# A minibinder for a Chitinophaga HEPN domain-containing protein

The target is a HEPN domain-containing protein from Chitinophaga.

Target sequence: MELKNYSTVSNAFYKVVQAEAKIDELITAIKTTSLPASEKYAYQAFCYAMMAKEASGMLQKGKYIQQYGEFIGKSIVINNDCYEARLMRFIVEKKLSEVNFVSHKQTDIEFLSANVETIQDDCLKHVTLKALSNV

Starting binder: NSLSDSMNAEELEKFLPFFREFARRNPKLFEEEEEEEEEEEEEEEEEEEEEIEEFLKSQGQDPRKIRLFLRILRVFS

Predicted complex (target, then binder):
Amino acid sequence: MELKNYSTVSNAFYKVVQAEAKIDELITAIKTTSLPASEKYAYQAFCYAMMAKEASGMLQKGKYIQQYGEFIGKSIVINNDCYEARLMRFIVEKKLSEVNFVSHKQTDIEFLSANVETIQDDCLKHVTLKALSNV
Amino acid sequence: NSLSDSMNAEELEKFLPFFREFARRNPKLFEEEEEEEEEEEEEEEEEEEEEIEEFLKSQGQDPRKIRLFLRILRVFS
């Protein structure tokens, strides 16, 4: 699929999800790009989830998962309909459902399914369609 | 039926304060991270898991929910 319309941050996110870039690229993109607060918190939450994946100990994993929860919660409080937040929470909770975590996954699927065709960001759209096809 | 072996975000958030208190009580675990980073990681996680489990049991948490919490932490491995 040819990606024509995207931002630096959404492109970095796309590459990280595709395992084509390390999380550091996304972290840097977040720091160097001006974003609305809800979107910024969503991307930061996703980074904490990825840091939990890479952490070497249970204490570090727990710390990063707590930070994920704080930032994804802040994002949703600011804008309950933040597309990035719903997508990133869906990706994280889809993985967590493998170990019987059941929370927001279904409501986020419904939101993403209803909105994916109208968003203008090709990177977010591609990630959304791939994530939904595997559900 | 709420007897299933599942955990939601509300339940997870209730575990995190106990986990944070455990981390505050065991600061020496942070001192060990700088010395060895790669080949001993799995053994260190197993030891940490046992200590966390015993702490959460001592705080009155249900053993089944503790196992779910620990599996959540490990799923990102």
């Amino acid at each position: 699929m040819e990606l024509k319309n995207y931002s630096t941050v959404s492109n970095a996110f796309y590459k990280v999800v595709q395992a084509e870039a390390k999380i550091d690229e996304l972290i840097t993109a977040i720091k160097t790009t001006s974003l609305p607060a809800s979107e910024k918190y969503a991307y930061q939450a996703f980074c904490y989830a990825m840091m939990a994946k890479e952490a070497s100990g249970m204490l570090q994993k727990g710390k990063y998962i707590q930070q994920y929860g704080e930032f994804i919660g802040k994002s949703i409080v600011i804008n309950n309909d933040c597309y990035e937040a719903r997508l990133m929470r869906f990706i994280v909770e889809k993985k967590l459902s493998e170990v019987n975590f059941v929370s927001h996954k279904q409501t986020d699927i419904e939101f993403l399914s209803a909105n994916v065709e109208t968003i203008q960001d090709d990177c977010l759209k591609h990630v959304t369609l791939k994530a939904l096809s595997n559900v | 039926n709420s007897l299933s072996d599942s955990m939601n975000a509300e339940e997870l958030e209730k575990f995190l304060p106990f986990f944070r208190e455990f981390a505050r009580r065991n600061p020496k675990l942070f001192e060990e991270e700088e010395e060895e980073e790669e080949e001993e990681e799995e053994e260190e996680e197993e030891e940490e898991e046992e200590e966390i489990e015993e702490f959460l049991k001592s705080q009155g948490q249900d053993p089944r929910k503790i196992r779910l919490f620990l599996r959540i932490l490990r799923v990102f491995s």

Every structure and every verdict on binding here comes from computation, not from experimental measurement.

## The binder's third helix and other positions

We begin with L68M, in the binder's third helix, and it is predicted to be harmless, with no real gain. Methionine is a more flexible hydrophobic side chain than leucine. Neither version of the binder settles convincingly onto the target, so we have no dependable contacts to compare, and we keep the starting design.

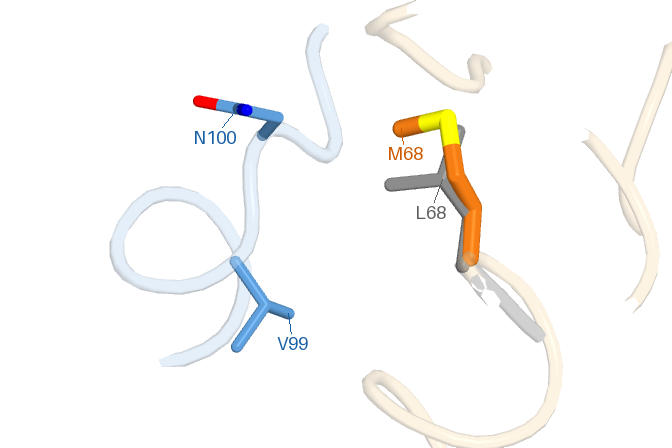
L68M near target V99 and N100, with the old side chain in gray, the new one in orange and target residues in blue. Here and below, any dashes link polar atoms that lie close in one sampled model; only those that persist from model to model count as bonds in the text.

L70D, in the same helix, is expected to hurt. Aspartate brings a negative charge and is less comfortable in a helix than leucine. Either could matter, but with the binder's placement still uncertain, that is only an inference.

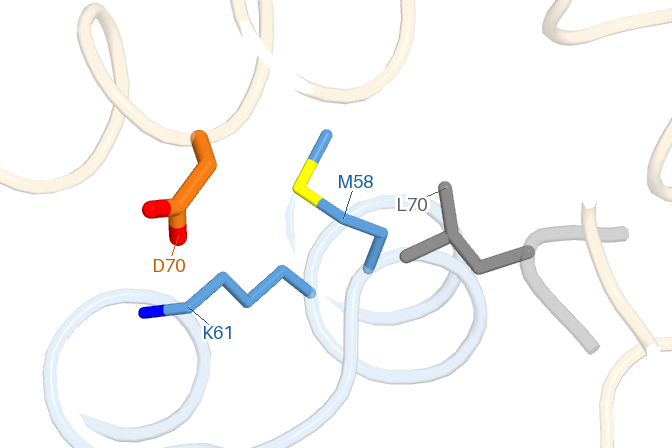
L70D near target M58 and K61, with the old binder laid onto the new pose.

Our next design, L12V/F76Y, is predicted to be harmful. It shortens a hydrophobic side chain in the first helix and adds a hydroxyl to the ring in the binder's final loop. No reliable complex emerges to tell us which change is responsible.

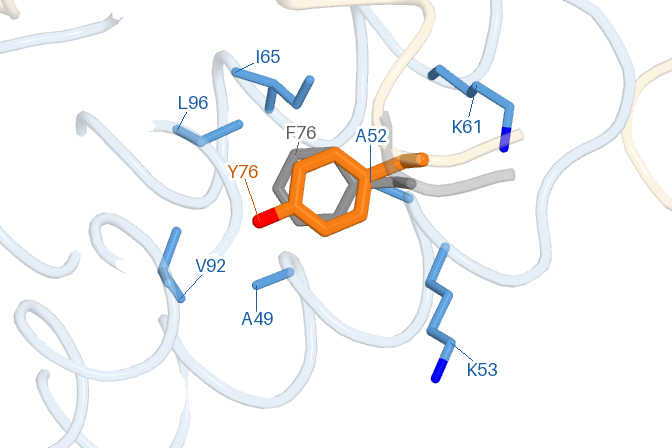
F76Y with target A49, A52, K53, K61, I65, V92 and L96.

With L73E/F76M, the change is again expected to hurt. A third-helix leucine becomes charged, and the nearby aromatic ring becomes a flexible chain. Losing hydrophobic surface may be the cost, though there are no trustworthy contacts to confirm it.

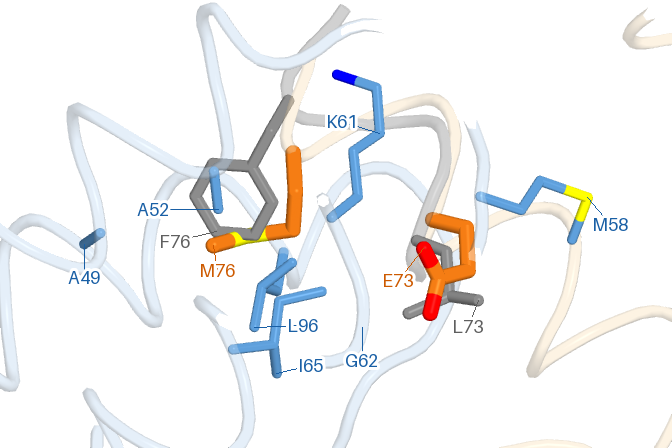
L73E/F76M with target A49, A52, M58, K61, G62, I65 and L96.

A9H/L70D is predicted to be harmful, and the binder's position remains unresolved. Since L70D fares poorly alone, we learn little about histidine at position 9 in the first helix.

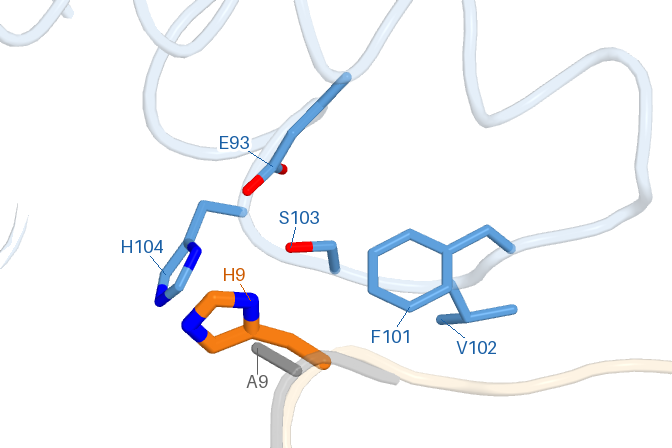
A9H with target E93 and F101 through H104.

Then comes E37M/L73R, which is expected to hurt. It removes a charge from a binder loop and adds one to the third helix. Both designs that put a charge at 73 fall behind, but each carries a second change and neither docks reliably. The starting sequence is still the best design so far.

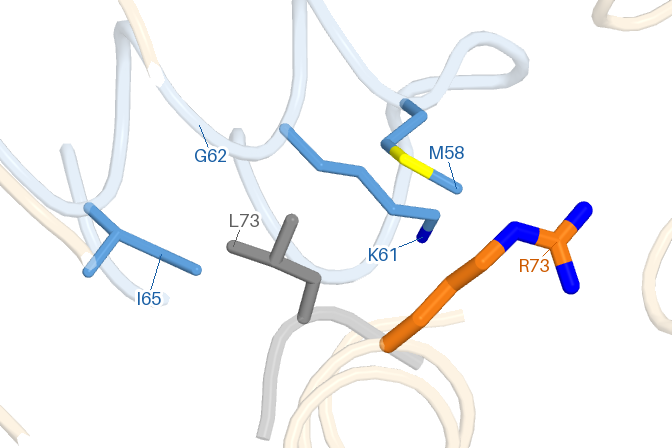
L73R with target M58, K61, G62 and I65.

## The binder's first and third helices

R20L/R71K is predicted to be helpful. Where we had no dependable arrangement, we now have contacts to read. Binder L20, in the first helix, rests against target K63 and Q66, while binder K71, in the third, lies against target V99.

Why might leucine suit such polar neighbors? Lysine and glutamine have hydrocarbon stems that it can pack along, and removing arginine may also relieve repulsion from K63. We cannot divide the credit between the changes, and we carry both forward.

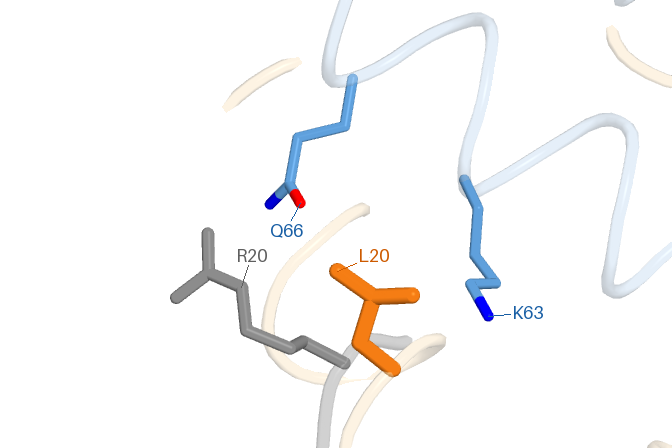
R20L with target K63 and Q66.

## The binder's N-terminal end and second helix

D5N, in the binder's opening loop, is predicted to be harmless but no improvement. Both aspartate and asparagine hydrogen-bond to target N100 through their backbone, which probably explains why the charge matters so little. We keep D5.

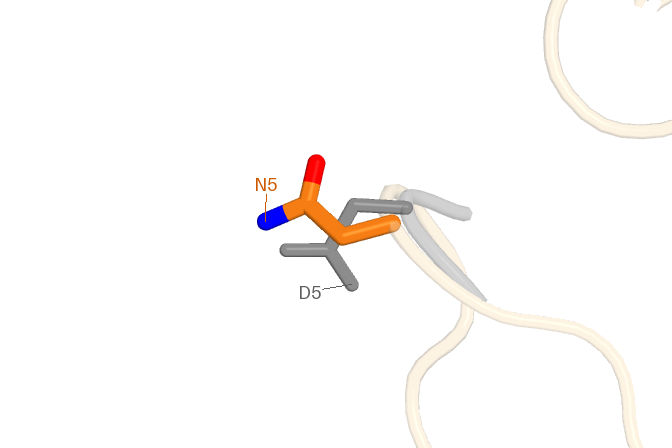
D5N, with no target residue close enough to be drawn.

The pair A9V/E45V is expected to hurt. Beforehand, the backbone of binder A9 bonds to target S103, and binder E45, in the second helix, just brushes target S56 and G57. Afterward, the binder has no reliable placement. Valine branches close to the backbone and is a poorer helix former than either original residue, so either change could contribute.

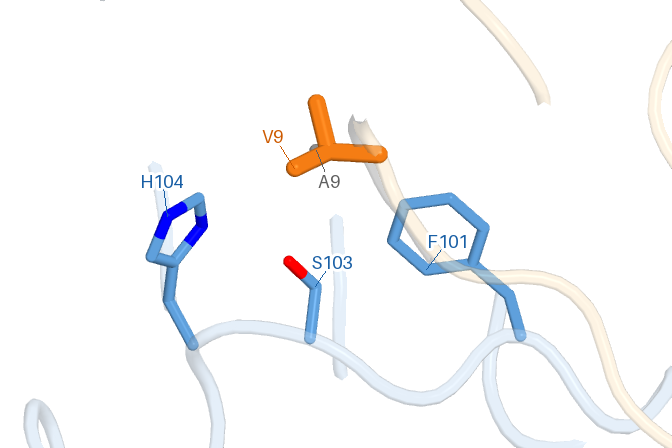
A9V with target F101, S103 and H104.

E48L, also in the second helix, is expected to help a great deal. The glutamate only grazes target M58, whereas the leucine packs against it. Binder I52 now meets M58 too, although binder F76 gives up its contact with target A49.

Because this is a single change, we can credit it directly. The likely reason is that methionine's nonpolar side chain is better covered by leucine than by a carboxylate that prefers water. L48 joins the best design so far.

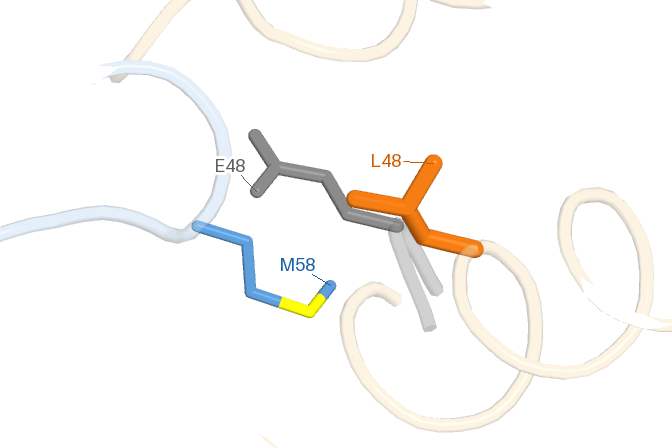
E48L with target M58.

Back in the opening loop, M7L is predicted to make little difference. With either side chain, the binder's backbone hydrogen-bonds to the backbone of target N100 and V102. The pairing evidently tolerates this swap, and M7 stays.

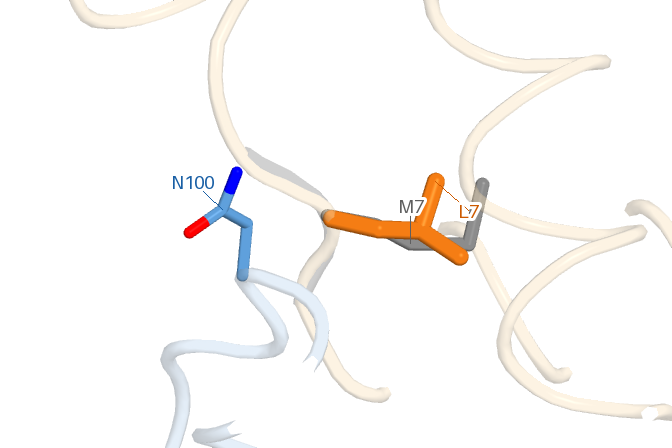
M7L with target N100.

S6V/M7G, in that same loop, is predicted to be very harmful. We start with binder S6 against target V102 and M7 paired backbone to backbone, and we end without a credible pose. Glycine can form the same hydrogen bonds, but its flexibility may make the segment harder to hold in place. The valine could also be responsible.

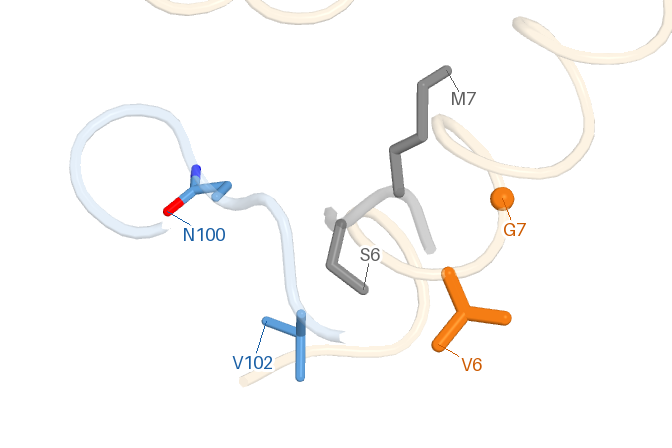
S6V/M7G near target N100 and V102, with the variant laid onto the earlier design's pose.

## Facing target residues 59–66 and 99–104

L20P/K71R is expected to hurt badly. In the best design so far, binder L20 lightly touches target L59, G62, K63 and Q66, while proline keeps no consistent contact. At binder position 71, arginine packs against target V99 just as lysine does. Elsewhere, binder S6 picks up target N100 and binder F76 regains target A49, without rescuing the design.

Proline is the likelier culprit, since it lacks the backbone hydrogen that a helix needs, but the two changes are not tested separately.

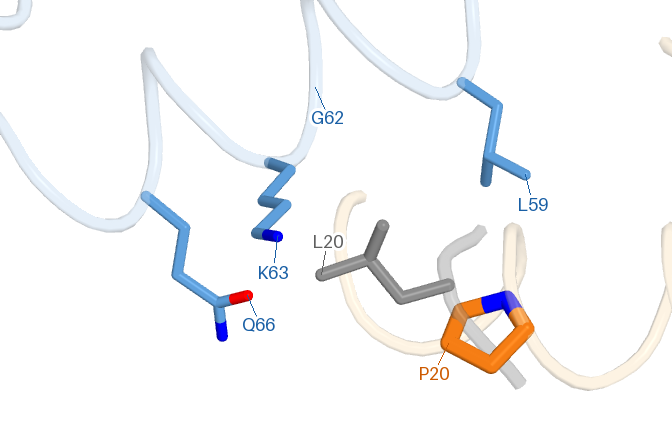
L20P with target L59, G62, K63 and Q66.

For N8F/L68Y, the prediction is a very harmful change. Binder N8, in the opening loop, sits against target S103, and binder L68 skims target V99 and N100. With aromatic rings at both positions, the complex is no longer well defined. Crowding is a plausible cause, though we cannot say at which site.

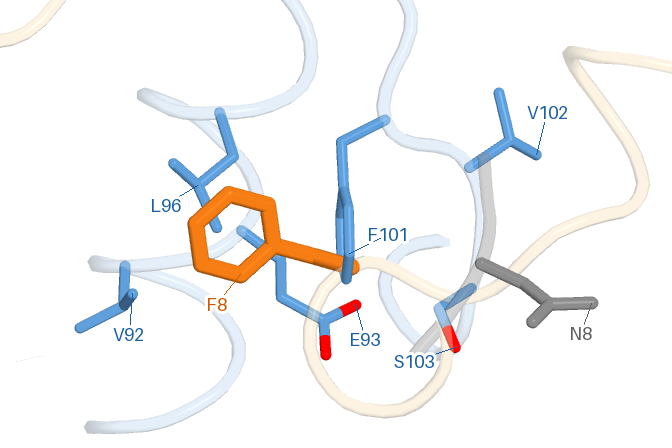
N8F near target V92, E93, L96 and F101 through S103, with the variant laid onto the earlier design's pose.

A9E/F15L, both in the first helix, is predicted to be helpful. Binder E9 keeps alanine's backbone bond to target S103, and also hydrogen-bonds to and packs against target H104. Glutamate is well suited to helices, and it can accept a hydrogen bond from histidine. Neither phenylalanine nor leucine at binder position 15 holds a lasting contact with the target.

The contacts point toward E9, although L15 could act through the binder's own fold. Both changes go forward.

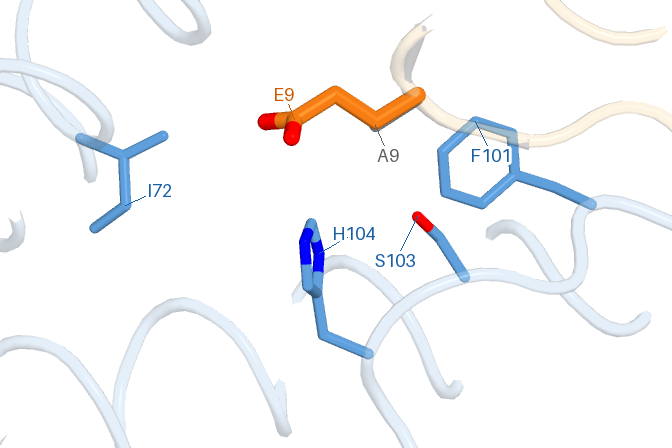
A9E with target I72, F101, S103 and H104.

I72V, in the binder's third helix, is predicted to be harmless, without an advantage. Isoleucine packs against target F101, while the shorter valine only brushes target I65, L96, V99 and F101. Binder E32 also loses its hydrogen bond to the backbone of target G57. The contacts do not explain why these losses cost so little. We keep I72.

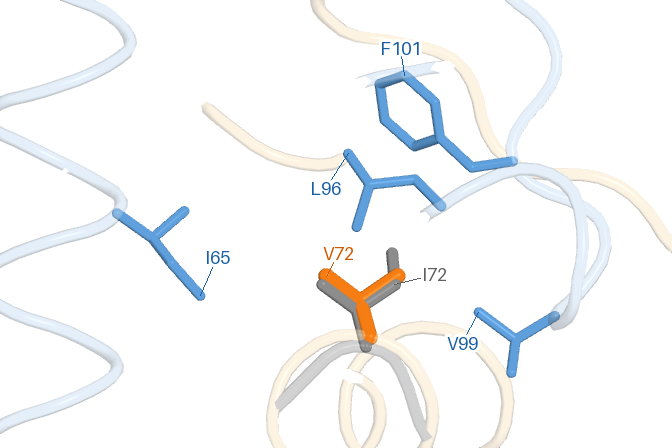
Binder I72V with target I65, L96, V99 and F101.

## The whole interface

The best design overall carries A9E/F15L/R20L/E48L/R71K. It is predicted to bind far better than the start, with a confidently modelled interface.

Final binder: NSLSDSMNEEELEKLLPFFLEFARRNPKLFEEEEEEEEEEEEEEEEELEEEIEEFLKSQGQDPRKIRLFLKILRVFS

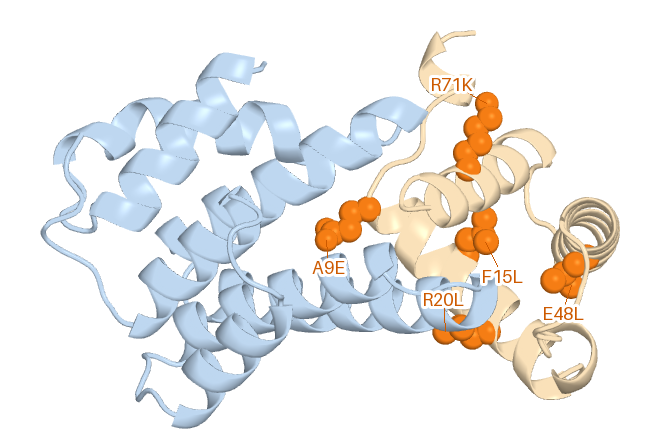
The final complex, with the target in pale blue, the binder in pale orange and the side chains that differ from the start as orange spheres.

So what does this target want? The predictions favor hydrophobic cover around target M58 and L59. Binder F19, L48, I52 and L73 surround M58, along with E49, while F19, A23 and F30 meet L59. Leucine at 48 has the clearest support of any single change. Nearby, binder E32 hydrogen-bonds to target S56 and G57, and binder L16 and L20 continue the nonpolar surface along target residues 62 to 66.

The predictions also favor hydrophobic side chains at binder 12 and 72 against target F101, and at 75 against target K95 and V99. Lysine and arginine at binder 71 both reach V99. The ring of binder F76 sits against target A52, K53 and L96, and its backbone bonds to K61.

Along target N100 to H104, the favored arrangement relies largely on backbone hydrogen bonds from binder positions 5, 7 and 9. Conservative swaps at 5 and 7 are tolerated, and glutamate at 9 adds a polar partner for H104.

Finally, the predictions argue against aspartate at binder 70. More tentatively, because these come in paired changes, they disfavor a charge at 73, proline at 20, valine and glycine at 6 and 7, valines at 9 and 45, and aromatic rings at 8 and 68.